MC120L is a protein of Molluscipoxvirus, and the target here is this sequence, which may be a single domain of it: MFVADNTLLLLPRGTPWPSGLTAGGRVLTPFNARAYVHVAHTDEPFDVDERVPAVCMVNPTYEQLLRTCVFLRRRRWGGELRLLLERRRDAQPFCG

The binder is a nanobody, numbered sequentially along its chain rather than by an antibody scheme. It starts as: QVQLQESGGGLVQAGGSLRLSCAASGRTSSISLMGWFRQAPGKEREFVAAINWRGGSTYDADSVKGRFAISRDNAKNTVYLQMNSLKPEDTAVYYCAANEYPYGIAHPDNYKYWGQGTQVTVSS

Modelled complex:
């Protein structure tokens, strides 16, 4: 799955780093990711602004997804919300 | 570069109050997020509170909600942490931190700039 530079990546806590993420022509690892994307955890505070072209949630629960959609709508953020599901690597927009 | 200088730490009785200050200098126009972390001996650095300079939104950890309040003085490039109803478990070194982006507010790896820390000690 390819993500744009400055994508905000939302990771679940306590799970391995997702495989198959690329940005800037490179496979993202825990050691190189912050050179291309922003990293936060799904259940921790985060924010967005116009400099973030996309938010990518990794394996969110339904509640986490709904809460994030509500938050992004409240911010009037115009970027793309994407999902990376471990069994399905072709993420699709769910809101926005 | 951005430099951060904390002040206002010290010794206080339980139930008391302190106000921490963090003055930012240098290329401050690029800063969108400023906040406070704390670290007690033998523990990991813990998020306390932050403010998004571009929108004024504030965030606080559940452990300090209702007791601590973050604010800013735009004219002085300074953020404040008002700490009320202090408890012995609030004893820690408090660090000011800042970043160019307001994303991942509670994660210390997302903060590019750090102060040297100021000790807060709450006696029983």
């Amino acid at each position: 799955m390819f993500v744009a530079d400055n994508t905000l990546l939302l990771l679940p806590r306590g799970t391995p780093w997702p495989s198959g993420l690329t940005a800037g022509g490179r496979v993202l690892t825990p050691f190189n990711a912050r050179a291309y994307v922003h990293v936060a955890h799904t259940d921790e505070p985060f924010d967005v602004d116009e400099r973030v072209p996309a938010v990518c949630m990794v394996n969110p629960t339904y509640e986490q997804l709904l809460r994030t959609c509500v938050f992004l709508r409240r911010r009037r953020w115009g970027g793309e919300l994407r999902l990376l599901l471990e069994r399905r690597r072709d993420a699709q927009p769910f809101c926005g | 570069q951005v430099q951060l200088q904390e002040s206002g730490g010290g010794l206080v009785q339980a139930g008391g109050s302190l106000r921490l200050s963090c003055a930012a200098s240098g290329r401050t126009s690029s800063i969108s997020l400023m906040g406070w972390f704390r670290q007690a001996p033998g523990k990991e650095r813990e998020f306390v509170a932050a403010i998004n300079w571009r929108g004024g939104s504030t965030y606080d950890a559940d452990s300090v909600k209702g007791r601590f309040a973050i604010s800013r003085d735009n004219a002085k490039n300074t953020v404040y942490l008002q700490m009320n109803s202090l408890k012995p478990e609030d004893t820690a070194v408090y660090y000011c931190a800042a970043n160019e982006y307001p994303y991942g507010i509670a994660h210390p790896d997302n903060y590019k700039y750090w102060g040297q820390g100021t000790q807060v000690t709450v006696s029983s």

The site is an acid-rich target loop running from E44 to V52, flanked by the strand residues L8 and H38 to A40 and the helical R34 and R75. The nanobody meets it mainly with CDR3 and CDR2. All structures and binding outcomes here come from computation, not measurement. Each variant is built on, and compared with, the template, meaning the best design so far.

We begin in CDR3 with Y101R, Y103K and H107N. Y101 packs against the target's H38 and R51, Y103 lies between target L8, H38 and the acidic loop, hydrogen-bonding to D49, and H107 grazes target R34 and H41. For this binder, the trio is predicted to hinder binding. No reliable pose emerges, so we can only infer that flexible cations replace the two rings poorly, despite the nearby acids.

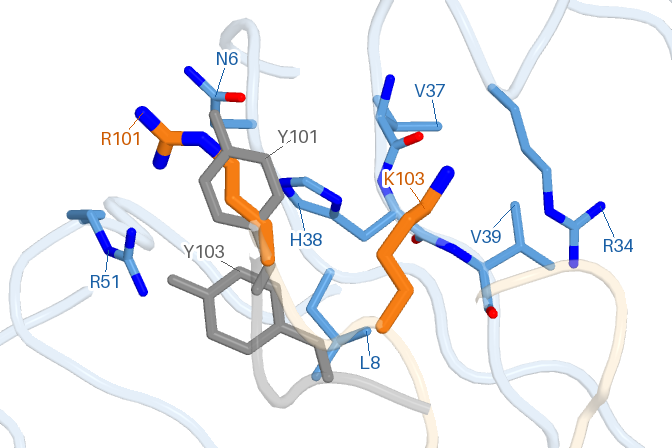
Y103K and Y101R are laid onto the earlier pose near target L8, H38 and R51, with old side chains gray, new ones orange and target residues blue. Here and below, any dashes link polar atoms that lie close in one sampled model; the discussion ignores those that don't recur across predictions.

Next come Y59W and H107S. In CDR2, Y59 rests on target P45 and hydrogen-bonds to D47, while H107 is peripheral. In this variant, predicted recognition of the target improves, and it becomes the template. W59 packs on target D47, and S107 skims E44. The broader ring may cover the loop better, though the two mutations share the credit.

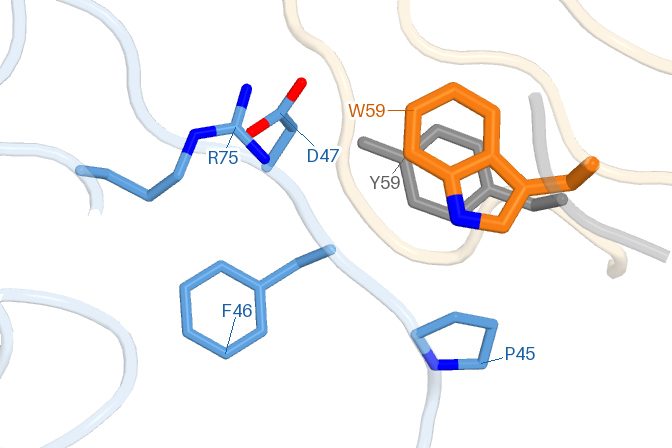
Y59W is shown beside target P45, F46 and D47.

Now take P102V, Y103D and N110Y. P102 pairs its backbone with target D47, Y103 packs on target L8, H38, F46 and V52, and N110 brushes target R34, V39 and E44. The computed verdict is strongly unfavorable, with no dependable pose. Losing proline's rigidity and putting an acid beside an acidic loop are both plausible causes.

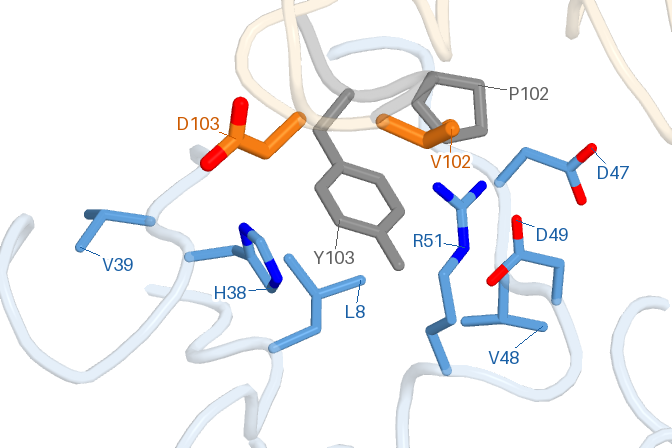
Y103D and P102V are shown near target H38, D47 and D49.

R54D and S57R rearrange the charges of CDR2. R54 forms salt bridges with target D49 and E50, and S57 hydrogen-bonds to target R75. Compared with the template, this binder shows a predicted loss of affinity. D54 finds no lasting partner, and R57 pairs with target D47 but also approaches the positive R75. The new salt bridge apparently cannot repay those lost.

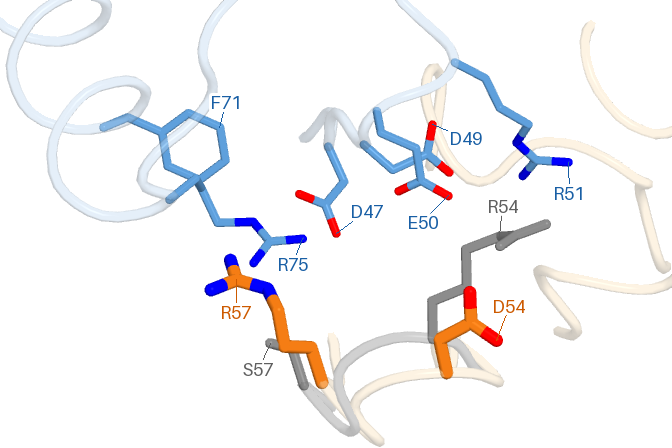
S57R and R54D are shown with target D47, D49, E50 and R75.

Consider Y101F with I105Y. Y101 hydrogen-bonds to target N6 and packs around H38, while I105 sits on target P45 and F46, its backbone bonded to P45. The modelled consequence is much weaker binding, and the complex has no trustworthy pose. Position 105 may lack room for a ring, although the missing hydroxyl at 101 could also matter.

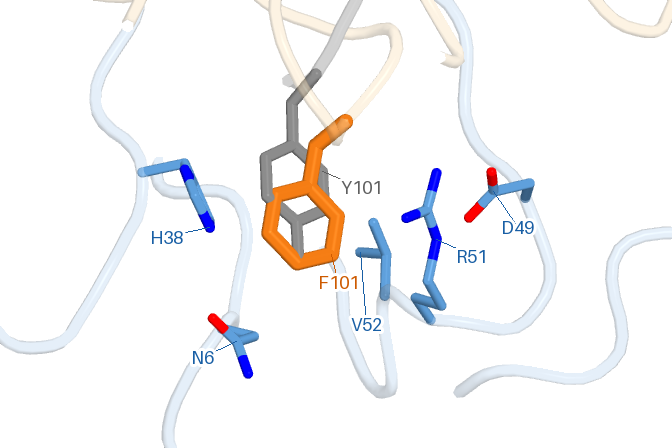
Y101F is shown among target N6, H38, D49 and R51.

G104A and D109W both add bulk to CDR3. G104 makes a backbone hydrogen bond with target P45, and D109 has no persistent contact. The pair is predicted to help binding greatly and is carried forward. The pose shifts: W109 packs on target A33, R34 and V39, A104 lies lightly against V39, A40 and P45, and Y103 gains a backbone bond to target D47. Binder R54 loses its bridge to target E50. Added nonpolar contact and a stiffer loop could each contribute.

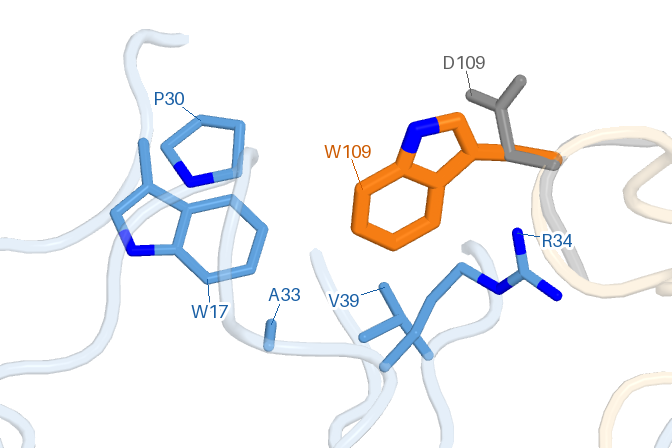
D109W is shown near target A33, R34 and V39, with the old binder laid onto the new pose.

The following variant combines G55S, W109D and N110Y. G55 is out of steady contact, W109 covers the patch around target R34, and N110 hydrogen-bonds to the backbone of target V39. Modelled recognition is better than the template's, so this design replaces it. Y110 packs on and hydrogen-bonds to target H38, and A104 settles onto target A40. S55 stays clear, and D109 only grazes target R34. The tryptophan is thus dispensable here, perhaps because Y110 supplies aromatic contact next door.

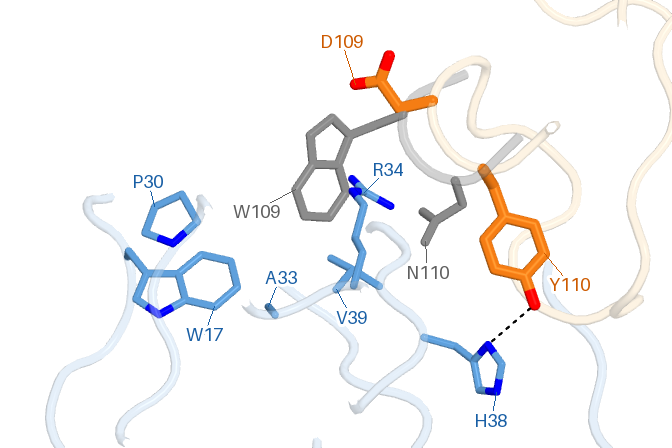
W109D and N110Y are shown with target R34, H38 and V39.

Then come W59Y and D109R. W59 now packs on target P45 and D47, while D109 lies at the edge of target R34. The predicted verdict is heavily unfavorable. Y59 regains its hydrogen bond to target D47, and R109 scarcely reaches R34. The contacts explain little of so large a drop, though a smaller ring and a cation near an arginine are both suspects.

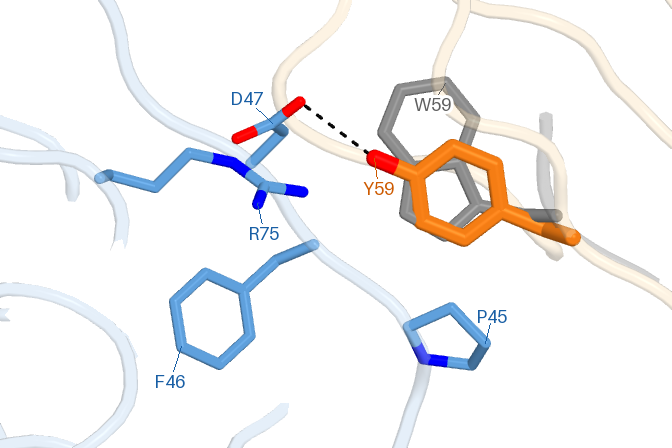
W59Y is shown beside target P45 and D47.

Y101R returns, paired with D109E. In this template Y101 packs only on target H38, and D109 still skims target R34. The binder shows essentially no change in predicted affinity, and the template stays. R101 packs on target H38 and R51, close to the latter's like charge, while E109 forms a salt bridge with target R34. Either both mutations are mild or their effects cancel.

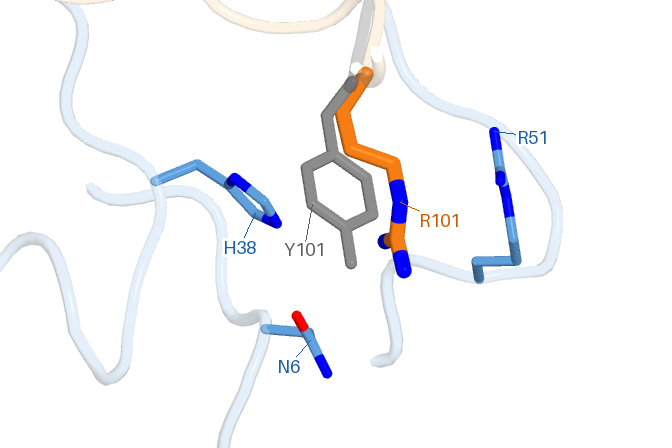
Y101R is shown near target N6, H38 and R51.

Y103D and Y110D turn two rings into acids. Y103 packs on target H38, D47 to D49 and V52, hydrogen-bonding to D49 and R51, and Y110 holds target H38. The expected consequence is sharply weakened binding. D103 keeps its backbone bond to target D47 and touches L8 and H38, but gives up its packing along the loop. D110 bridges to target R34, which seems poor compensation for the lost aromatic surface.

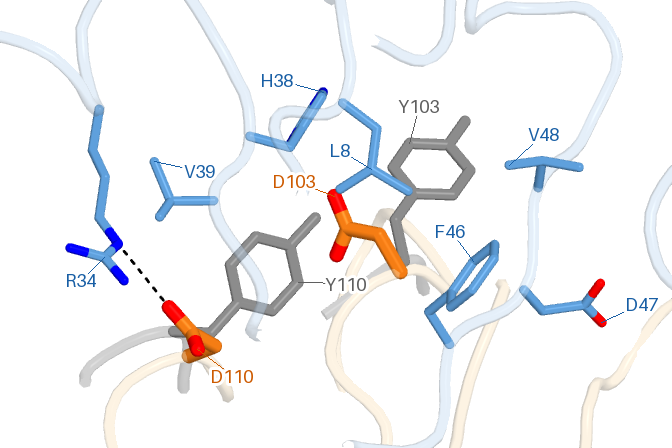
Y103D and Y110D are shown with target L8, R34, H38 and D47.

With W59L and Y101F, we alter the residues covering target P45 and D47, and target H38, respectively. These mutations hinder binding in the prediction. F101 still packs on H38, but L59 reaches only P45, and binder I105 loses its hold on that proline. This suggests that the large ring at 59 helps seat the neighboring CDR3.

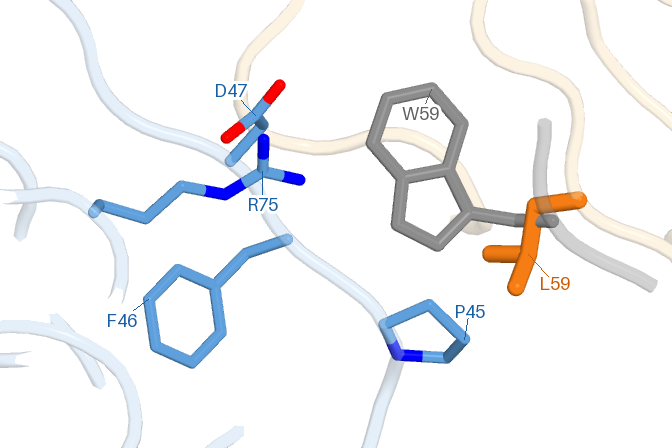
W59L is shown beside target P45, F46 and D47.

Turn to S57A and I105T. S57 now just brushes target R75, whereas I105 packs on target P45 and F46 and bonds to the P45 backbone. Computed recognition is poorer than the template's. A57 remains marginal, while T105 hydrogen-bonds to the target P45 backbone but loses the packing. Threonine is probably too small and polar for this hydrophobic spot.

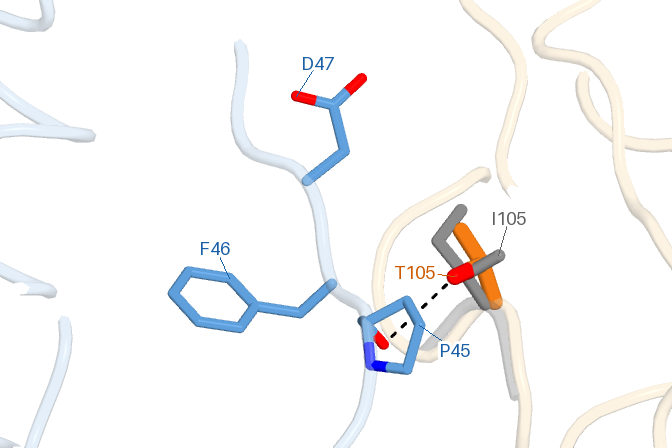
I105T is shown against target P45 and F46.

Another variant carries S32T and Y103R. S32, in CDR1, grazes target R51, and Y103 spans target H38 and the acidic loop. The modelled verdict is strongly unfavorable. T32 hydrogen-bonds to target R51. R103 contacts target H38 and keeps the backbone bond to D47, yet forms no salt bridge and loses the packing on the loop. Shape seems to matter more here than complementary charge.

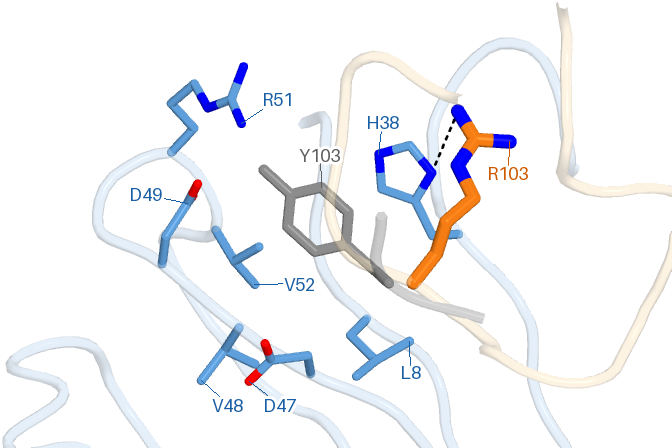
Y103R is shown among target H38, D47, D49 and V52.

R54W, S57Y and Y110Q come next. R54 pairs with target D49, S57 skims target R75, and Y110 grips target H38. Against the template, the binder shows a large predicted loss of affinity. Y57 packs on target R75, but W54 has no stable contact and Q110 merely brushes target R34 and V39. Giving up both the salt bridge and the ring on H38 likely outweighs the new packing.

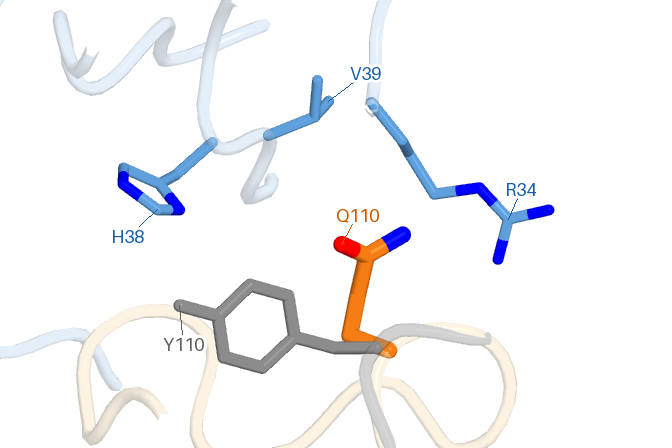
Y110Q is shown near target R34, H38 and V39.

P102K, Y103G and A104E rewrite the middle of CDR3. P102 lightly touches target D47, D49 and R51, Y103 lies along the acidic loop, and A104 packs on target A40. The computed consequence is far weaker binding, without a credible pose. The mutations remove a ring, loosen the backbone and put charge against a nonpolar residue, any of which could be responsible.

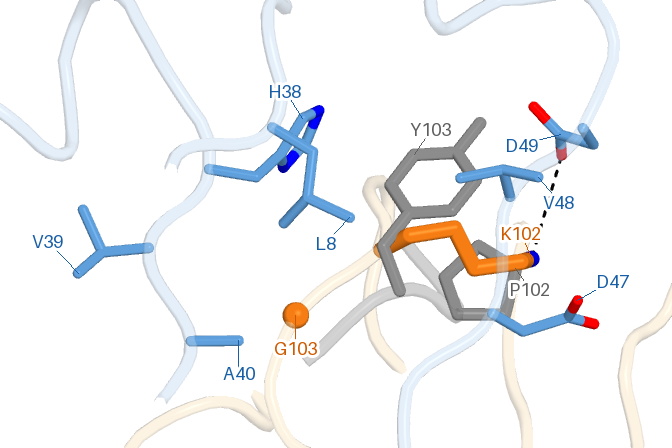
Y103G and P102K are shown near target H38, D47 and D49.

Now consider S57I, P102A and I105T. S57 and P102 make only glancing contacts, near target R75 and D47 respectively, while I105 covers target P45 and F46. The set is predicted to hinder binding severely, and no pose is convincing. I105T cost less alongside S57A, so the extra damage may come from bulk at 57 or from losing a proline that shapes CDR3.

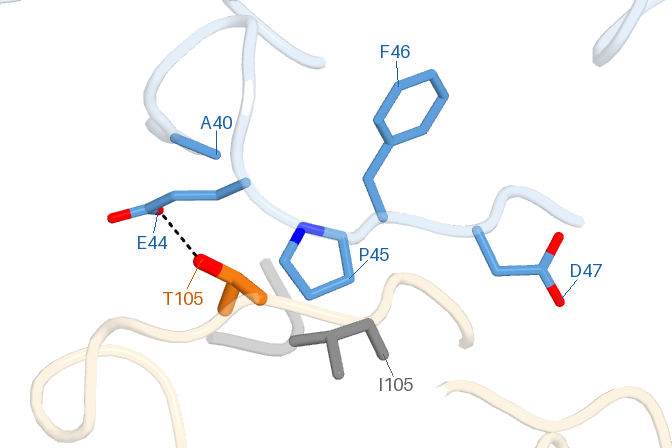
I105T is shown with target E44, P45 and F46.

S32R, Y103H and A104F change the residues that graze target R51, span the acidic loop and rest on target A40, respectively. Predicted recognition is far poorer than the template's. R32 sits near the like-charged target R51. H103 touches target L8, H38 and V52 but no longer bonds to D49 or R51. F104 spreads over target L8 and H38 to A40, while binder Y110 loses its hydrogen bond to H38, possibly through crowding.

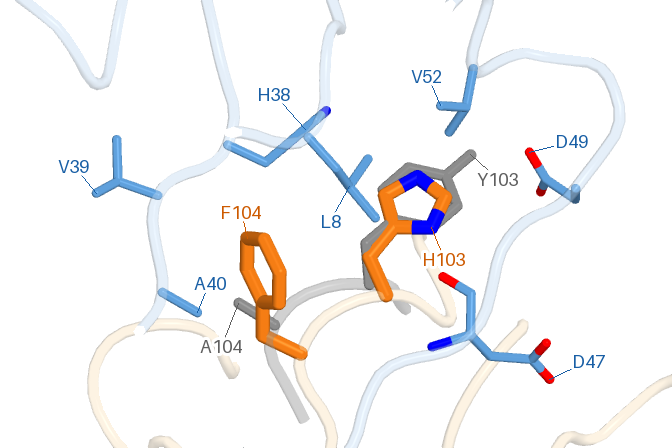
Y103H and A104F are shown among target L8, H38, A40 and V52.

The best design overall is therefore the template carrying G55S, Y59W, G104A, H107S and N110Y, with position 109 back at aspartate. It has a confidently modelled interface and is predicted to bind far better than the start: QVQLQESGGGLVQAGGSLRLSCAASGRTSSISLMGWFRQAPGKEREFVAAINWRSGSTWDADSVKGRFAISRDNAKNTVYLQMNSLKPEDTAVYYCAANEYPYAIASPDYYKYWGQGTQVTVSS

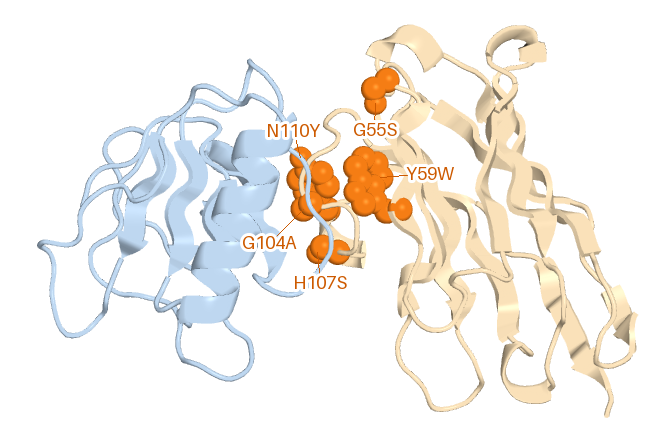
The final complex is shown with the target pale blue, the binder pale orange and side chains that differ from the start as orange spheres.

For this target, the predictions favor an aromatic and nonpolar core in CDR3. Keep tyrosine at binder position 103, spanning target H38 and the acidic loop, since every variant replacing it fares worse. Around it, they favor proline at 102, alanine at 104 against target A40, isoleucine at 105 on target P45 and F46, and tyrosine at 110 on target H38. In CDR2, they favor tryptophan at 59 over target P45 and D47, and arginine at 54 paired with target D49. Binder positions 101 and 109 appear more forgiving, depending on their neighbors.

The predictions argue against trading core rings for charges, placing a large side chain at 104, or adding cations near the target's R34 and R75. Because the mutations always come in groups, these preferences are inferences, but they repeatedly suggest that a new salt bridge or hydrogen bond does not repay lost packing.